# Nanobody mutations against a bacterial VOC family protein

The site on this bacterial VOC family protein posed a mixed chemical problem. Its strands and loops placed aromatic and aliphatic side chains among charged groups, so a binder had to cover nonpolar surface while accommodating polar neighbors. All structures and binding effects described here were computed, not measured.

Target: MGDAIGTVGAVVINVADYEAEKAFWGAFLGTGILREFPGICWFEPQHEGGVCVALQQSDAPGDTGGRVHLDTGVADIAEARARIEELGGSHVEDHEIMGFRWAIMADPEGNRFCIASGEG

Starting nanobody: EVQLVESGGGLVQPGGSLRLSCAASGSTISDYFNAWYRQAPGKGRELVAGIGRRGGTDYADSVKGRFTISRDNAKNTLYLQMNSLRPEDTAVYYCAFGFYKFFSGVEFAYWGQGTLVTVSS

Structure prediction before any mutation:
């Protein structure tokens, strides 16, 4: 199977205490911050081509599909959605703003993840 | 600290043109989603034009073909070229910078104080 539907870009961890979690994960990963905005950051990958760990502040980090989710890139959202649904996944919602498109999907057991195409 | 300062507003006749500028400091403009919003008297704030980190754009239907959003990364400045202006374009125009939050979409967290555009004969 060489034709992947998507590529994982980030493992996103939803956290209540953003500063404490940032300190913990920075120490654990041993990397600097690649990018940061209020209440959200990406750590540098640990190696070239690696996946980013990202943290996002949430008042209720467990309520919307769990505390951890995958953020993935796909070539085309409509095609990826069709292939995901064929595999037993489901669609939750679509979004588009300023050339950045993403969709929230769920795997067959309801674990939510993001697929994105275009500019972010 | 991110600061956004709009300029270029003023009084113009219908059919005229203006170019708004938004000078940013404390941030690199291309790291954000950038947008112009406007608020007419007695109305809510509405998106006029936006540009994503890699250059994709959105425009309100009412301004398509008349307004152009752009940015100059060397000057760290966002622009709105407004052509064929109409009285209904009269509003305070705001510059805003935002970022993507997973599952939530784009949040515009930084705002300028606004610049007034008045279109009247």
């Amino acid at each position: 199977m060489g034709d992947a539907i998507g590529t994982v870009g980030a493992v996103v961890i939803n956290v209540a205490d953003y500063e404490a979690e940032k300190a913990f994960w920075g120490a654990f990963l041993g990397t600097g911050i690649l990018r940061e905005f209020p209440g959200i950051c990406w750590f540098e990958p640990q190696h070239e081509g690696g996946v980013c760990v990202a943290l996002q502040q949430s008042d209720a980090p467990g309520d919307t599909g769990g505390r951890v989710h995958l953020d993935t890139g796909v070539a085309d959202i409509a095609e990826a959605r069709a292939r995901i649904e064929e595999l037993g996944g489901s669609h939750v919602e679509d979004h588009e703003i300023m050339g950045f498109r993403w969709a929230i999907m769920a795997d067959p057991e309801g674990n939510r993840f993001c697929i994105a195409s275009g500019e972010g | 600290e991110v600061q956004l300062v709009e300029s270029g507003g003023g009084l113009v006749q219908p059919g005229g043109s203006l170019r708004l500028s938004c000078a940013a400091s404390g941030s690199t403009i291309s790291d954000y989603f950038n947008a112009w919003y406007r608020q007419a008297p007695g109305k809510g704030r509405e998106l006029v034009a936006g540009i994503g980190r890699r250059g994709g754009t959105d425009y309100a239907d009412s301004v398509k073909g008349r307004f152009t959003i752009s940015r100059d990364n060397a000057k760290n400045t966002l622009y709105l070229q407004m052509n064929s202006l109409r009285p209904e374009d009269t509003a305070v125009y705001y510059c805003a910078f935002g970022f993507y939050k997973f599952f939530s979409g784009v949040e515009f967290a930084y705002w300028g104080q606004g610049t007034l555009v008045t279109v009247s004969s």

Numbering was sequential along each chain. Each trial mutated the template, the best design up to that point, and was compared with it.

## Trial 1: F to S at position 99

Binder F99, in CDR3, lay against target F37, P38 and I40. Predicted affinity improved with serine, and the mutation entered the template. S99 touched only F37, but the binder shifted, bringing its Y32 into a hydrogen bond with the target E36 backbone. Removing the ring may have permitted a better overall fit.

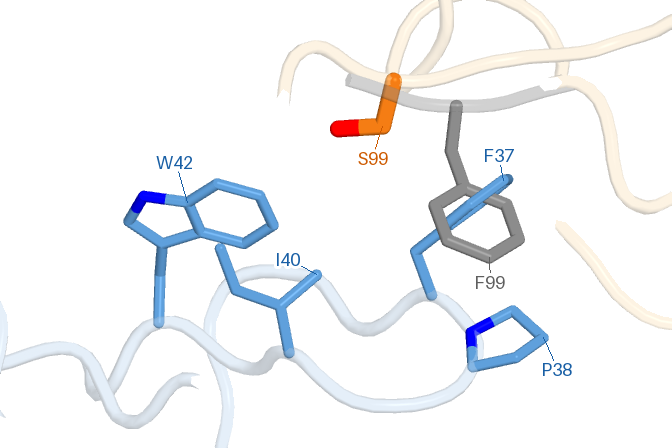
F to S at position 99 with target F37, P38, I40 and W42 (old side chain gray, new orange, target residues blue). Each close-up shows one of several predicted models, with close polar atoms joined by dashes; only those that persist from model to model count as bonds in the text.

## Trial 2: A to I at position 109

Binder A109, in CDR3, rested on target F37 and P38. Isoleucine was expected to weaken binding greatly and was discarded. No reliable binding arrangement emerged, possibly because a branched side chain could not fit where a methyl group had.

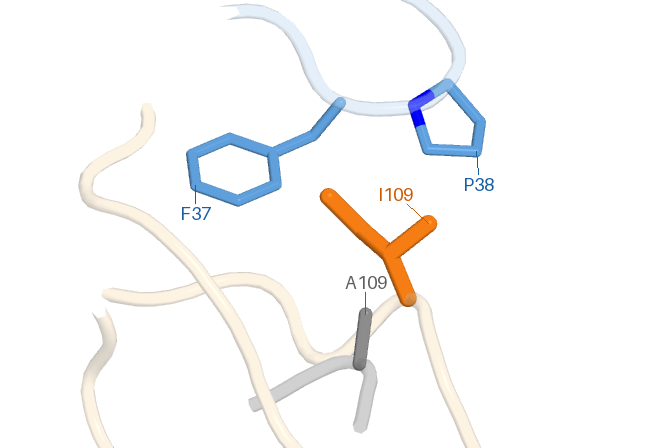
A to I at position 109 with target F37 and P38.

## Trial 3: G to L at position 98

Binder G98, in CDR3, grazed target F37. Modelled binding was reduced with leucine, so glycine stayed. L98 reached target I97 and M98, but the binder moved and its Y32 lost the bond to target E36. The added bulk probably displaced a better arrangement.

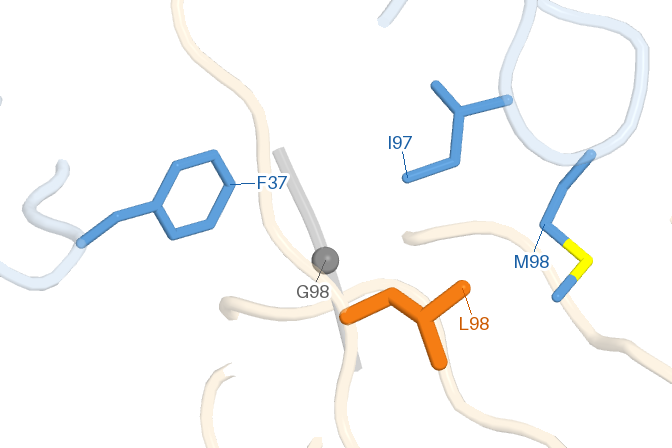
G to L at position 98 with target F37, I97 and M98.

## Trial 4: G to F at position 98 and S to I at position 99

In CDR3, binder G98 skimmed target F37 and S99 rested against it. Together, the mutations produced much weaker predicted binding and were dropped. The complex could not be modelled with confidence. Crowding was plausible, although neither mutation was tested alone.

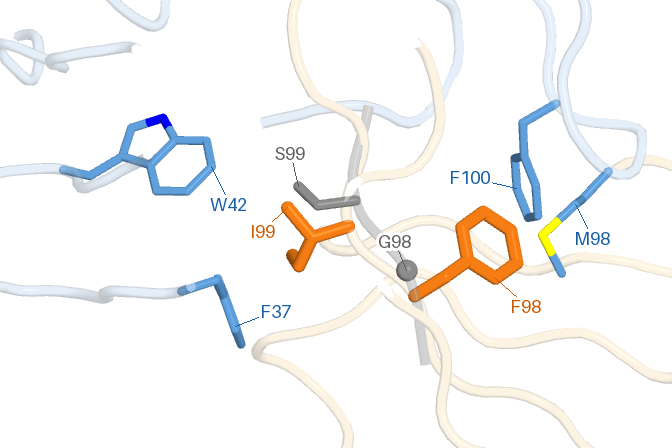
G to F at position 98 and S to I at position 99 with target F37, W42, M98 and F100.

## Trial 5: D to F at position 58

Binder D58, in CDR2, contacted target M98 and F100 and hydrogen-bonded to the G99 backbone. With phenylalanine present, the binder's hold was predicted to loosen sharply, so aspartate remained. F58 touched only M98. Its ring could not replace the hydrogen bond, which likely contributed to the loss.

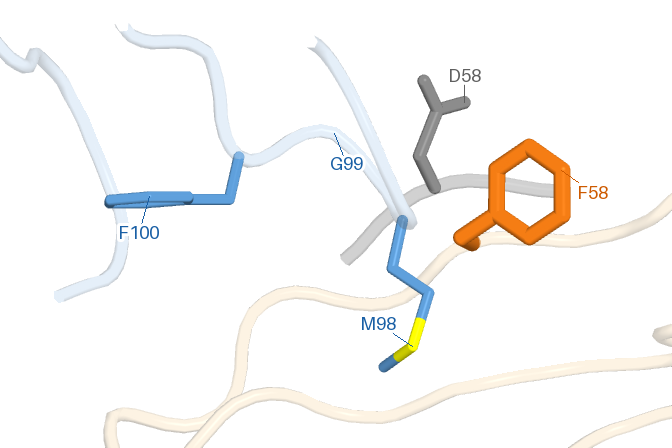
D to F at position 58 with target M98, G99 and F100.

## Trial 6: F to G at position 103

Binder F103, in CDR3, lay against target G65, E93, I104 and R112. Computed affinity with glycine was an improvement over the template, and the mutation was retained. G103 only brushed target E93, H95 and I104, while binder F102 gained contact with target F113. A smaller, more flexible neighbor may have let F102 settle better.

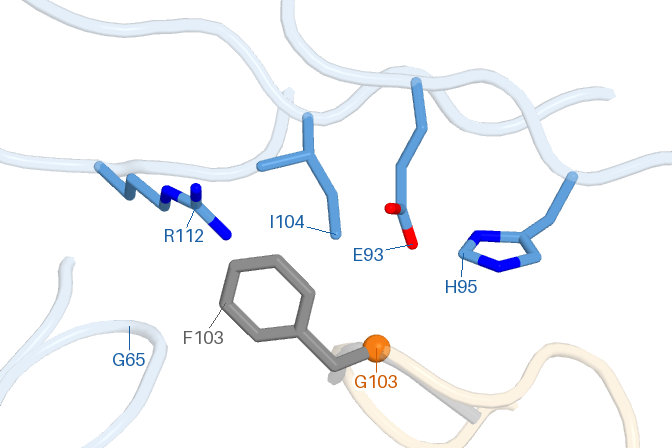
F to G at position 103 with target G65, E93, H95, I104 and R112.

## Trial 7: Y to R at position 100

Binder Y100, in CDR3, contacted target H95, W102 and C114, hydrogen-bonding to H95 and, backbone to backbone, to G120. Predicted affinity fell with arginine, which was rejected. R100 formed a salt bridge with target D71 and still touched W102, but the other contacts disappeared, and binder F102 lost target R112 and F113. The charge pair apparently could not compensate.

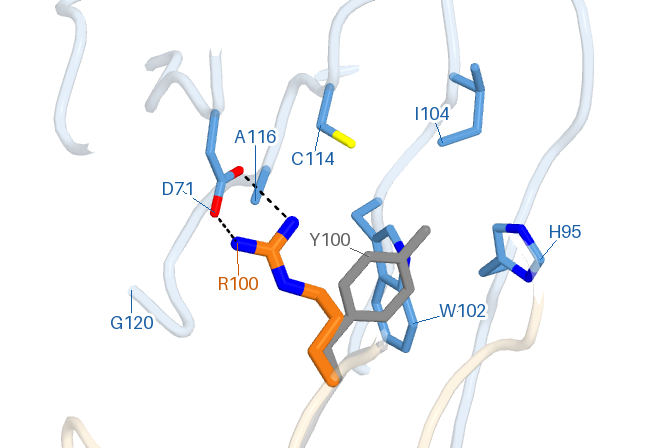
Y to R at position 100 with target D71, H95, W102, I104, C114 and G120.

## Trial 8: V to K at position 106

Binder V106, in CDR3, sat against target I97 and W102. Lysine was expected to weaken binding substantially and was not kept. K106 found no stable partner, and the binder shifted. This nonpolar patch probably suited a compact hydrocarbon better than a long, charged chain.

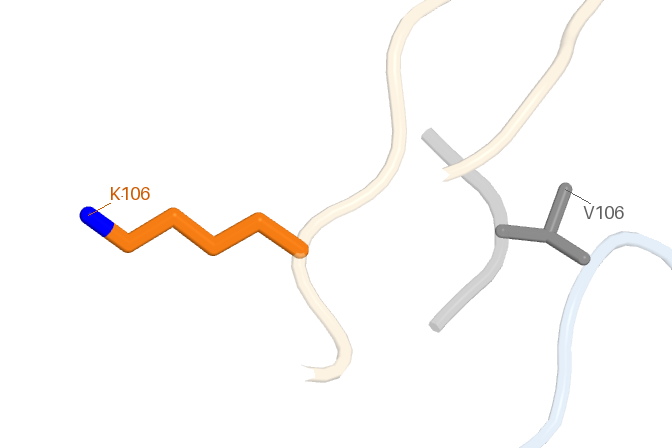
V to K at position 106, with the old binder superimposed on the new pose and no target residue near enough to draw.

## Trial 9: Y to M at position 100

Binder Y100 again started with its hydrogen bonds to target H95 and G120 and its contacts with W102 and C114. Modelled binding was reduced with methionine, leaving the template unchanged. M100 retained only W102, and binder F102 again lost target R112 and F113. Since charged and nonpolar replacements behaved alike, tyrosine's ring and hydroxyl probably helped position this loop.

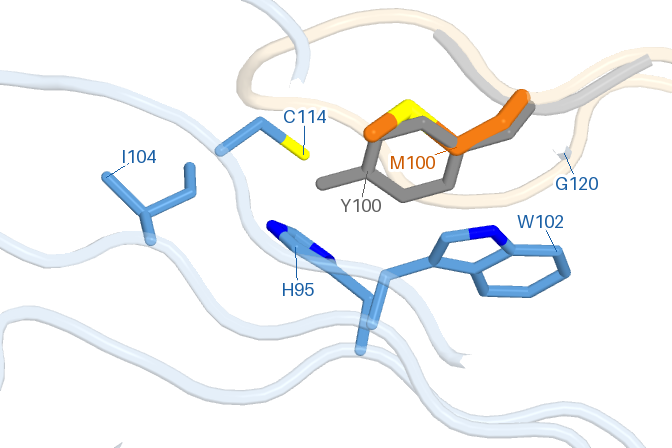
Y to M at position 100 with target H95, W102, I104, C114 and G120.

## Trial 10: G to N at position 52 and G to R at position 56

Binder G52 and G56, in CDR2, each made glancing contact with target F100 and E119. The pair produced tighter predicted binding, and both were carried forward. Each new side chain met target F100; N52 hydrogen-bonded to the target backbone at G118, and R56 at G99 and G120. Binder R53 also gained a salt bridge with target E119. The polar side chains likely satisfied exposed backbone groups, though their separate contributions were unresolved.

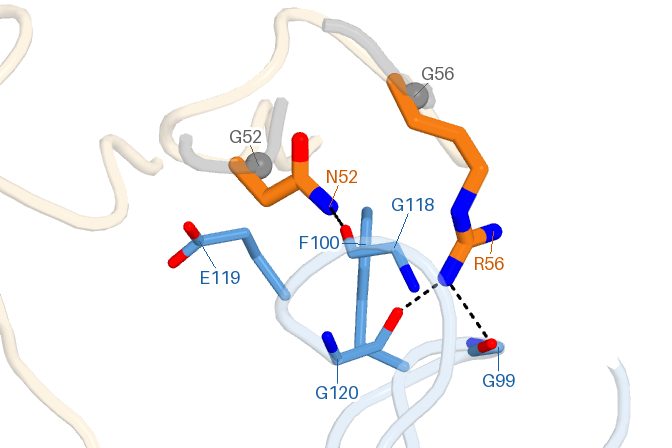
G to N at position 52 and G to R at position 56 with target G99, F100, G118, E119 and G120.

## Trial 11: I to V at position 51 and N to D at position 52

In CDR2, binder I51 grazed target F100, while N52 contacted it and hydrogen-bonded to the G118 backbone. With both mutations present, the binder's hold was predicted to loosen, and neither was kept. V51 had no steady contact, D52 lost the hydrogen bond, and binder R56 exchanged its backbone partners for target S117. Aspartate's lack of a side-chain donor may have mattered, but its effect was not isolated.

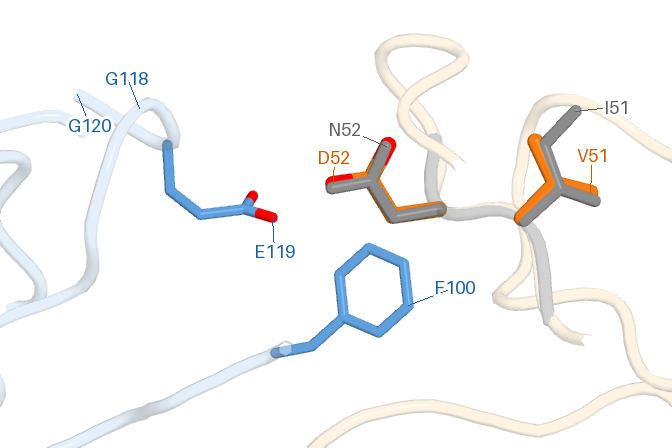
I to V at position 51 and N to D at position 52 with target F100, G118, E119 and G120.

## Trial 12: D to E at position 58

Binder D58 still touched target M98 and F100 and bonded to the G99 backbone. Computed affinity with glutamate declined from the template, so aspartate stayed. E58 kept the packing but not the hydrogen bond, suggesting that length mattered even with the charge preserved.

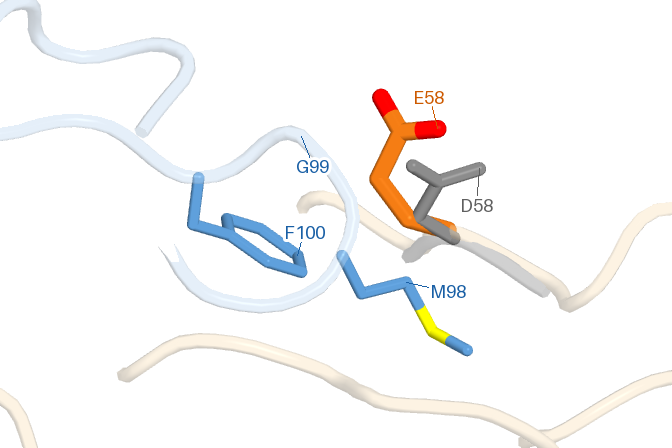
D to E at position 58 with target M98, G99 and F100.

## Trial 13: F to W at position 33

Binder F33, in CDR1, lay against target I97 and F100. Predicted affinity was reduced with tryptophan, which was discarded. W33 kept both partners and added target W102, so the contacts did not explain the decline.

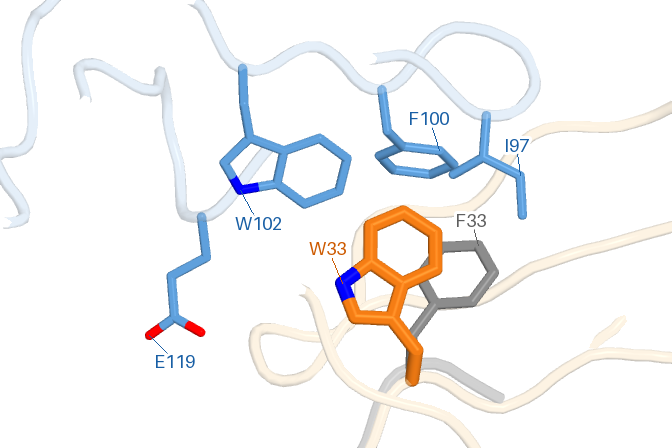
F to W at position 33 with target I97, F100, W102 and E119.

## Trial 14: S to D at position 99

Binder S99 rested on target F37. Aspartate was expected to weaken binding greatly and was rejected. D99 kept F37 and formed a salt bridge with target R35, but CDR2 lost contacts with target E119 and G120. A charge here may have disturbed the fit elsewhere.

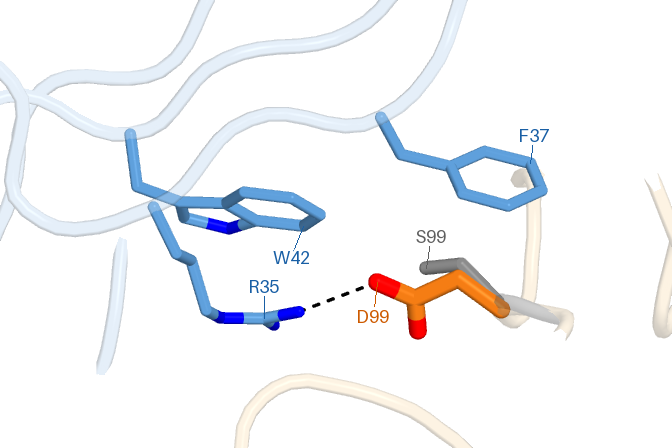
S to D at position 99 with target R35, F37 and W42.

## Trial 15: R to W at position 56

Binder R56 contacted target F100 and hydrogen-bonded to the G99 and G120 backbones. Modelled binding was reduced with tryptophan, so arginine remained. W56 merely lay against target G120, and binder N52 lost its bond to target G118. Arginine's reach and donor groups probably supported this network.

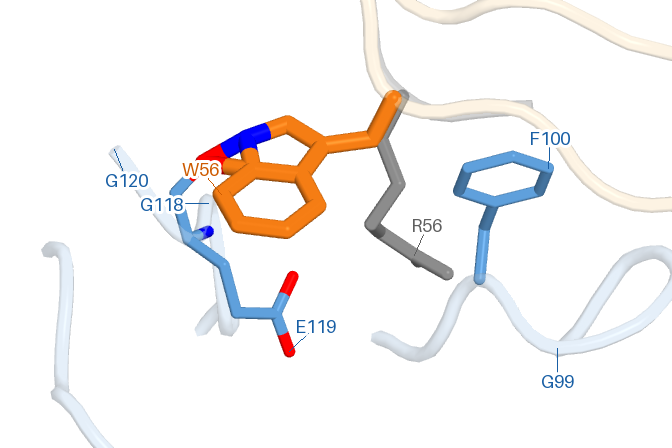
R to W at position 56 with target G99, F100, G118, E119 and G120.

## Final design and target preferences

The best design, from trial 10, combined F to S at position 99, F to G at position 103, G to N at position 52 and G to R at position 56. Its interface was modelled confidently, and its predicted binding was far better than the starting design's.

Final nanobody: EVQLVESGGGLVQPGGSLRLSCAASGSTISDYFNAWYRQAPGKGRELVAGINRRGRTDYADSVKGRFTISRDNAKNTLYLQMNSLRPEDTAVYYCAFGSYKFGSGVEFAYWGQGTLVTVSS

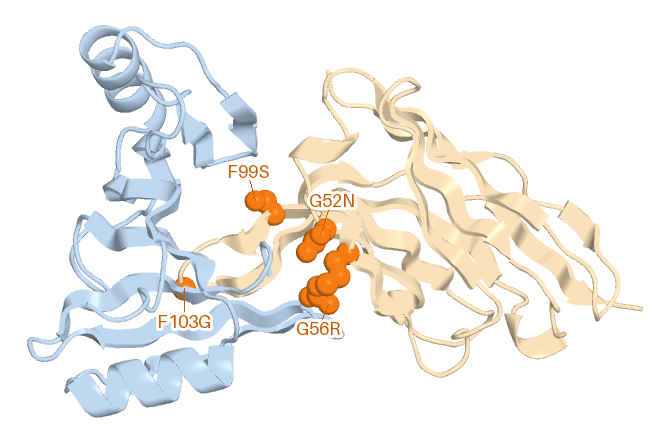
The final complex, with the target pale blue, the binder pale orange and side chains differing from the start as orange spheres.

The predictions favored a nonpolar center, with binder F33 against target I97 and F100, V106 against I97 and W102, and Y100 against H95, W102 and C114. Binder F102, never mutated, covered target H69, I104 and R112 to C114, and its neighbor at position 103 did better as glycine. Near target F37, small, uncharged residues were preferred: binder G98, S99 and A109. In CDR2, binder N52, R56 and D58 supplied polar groups of suitable length to hydrogen-bond with the target's loop backbones.

The predictions argued against bulk near target F37, charge at binder positions 99 and 106, a larger ring at 33, and giving up hydrogen bonds at 56, 58 or 100, even in exchange for a salt bridge.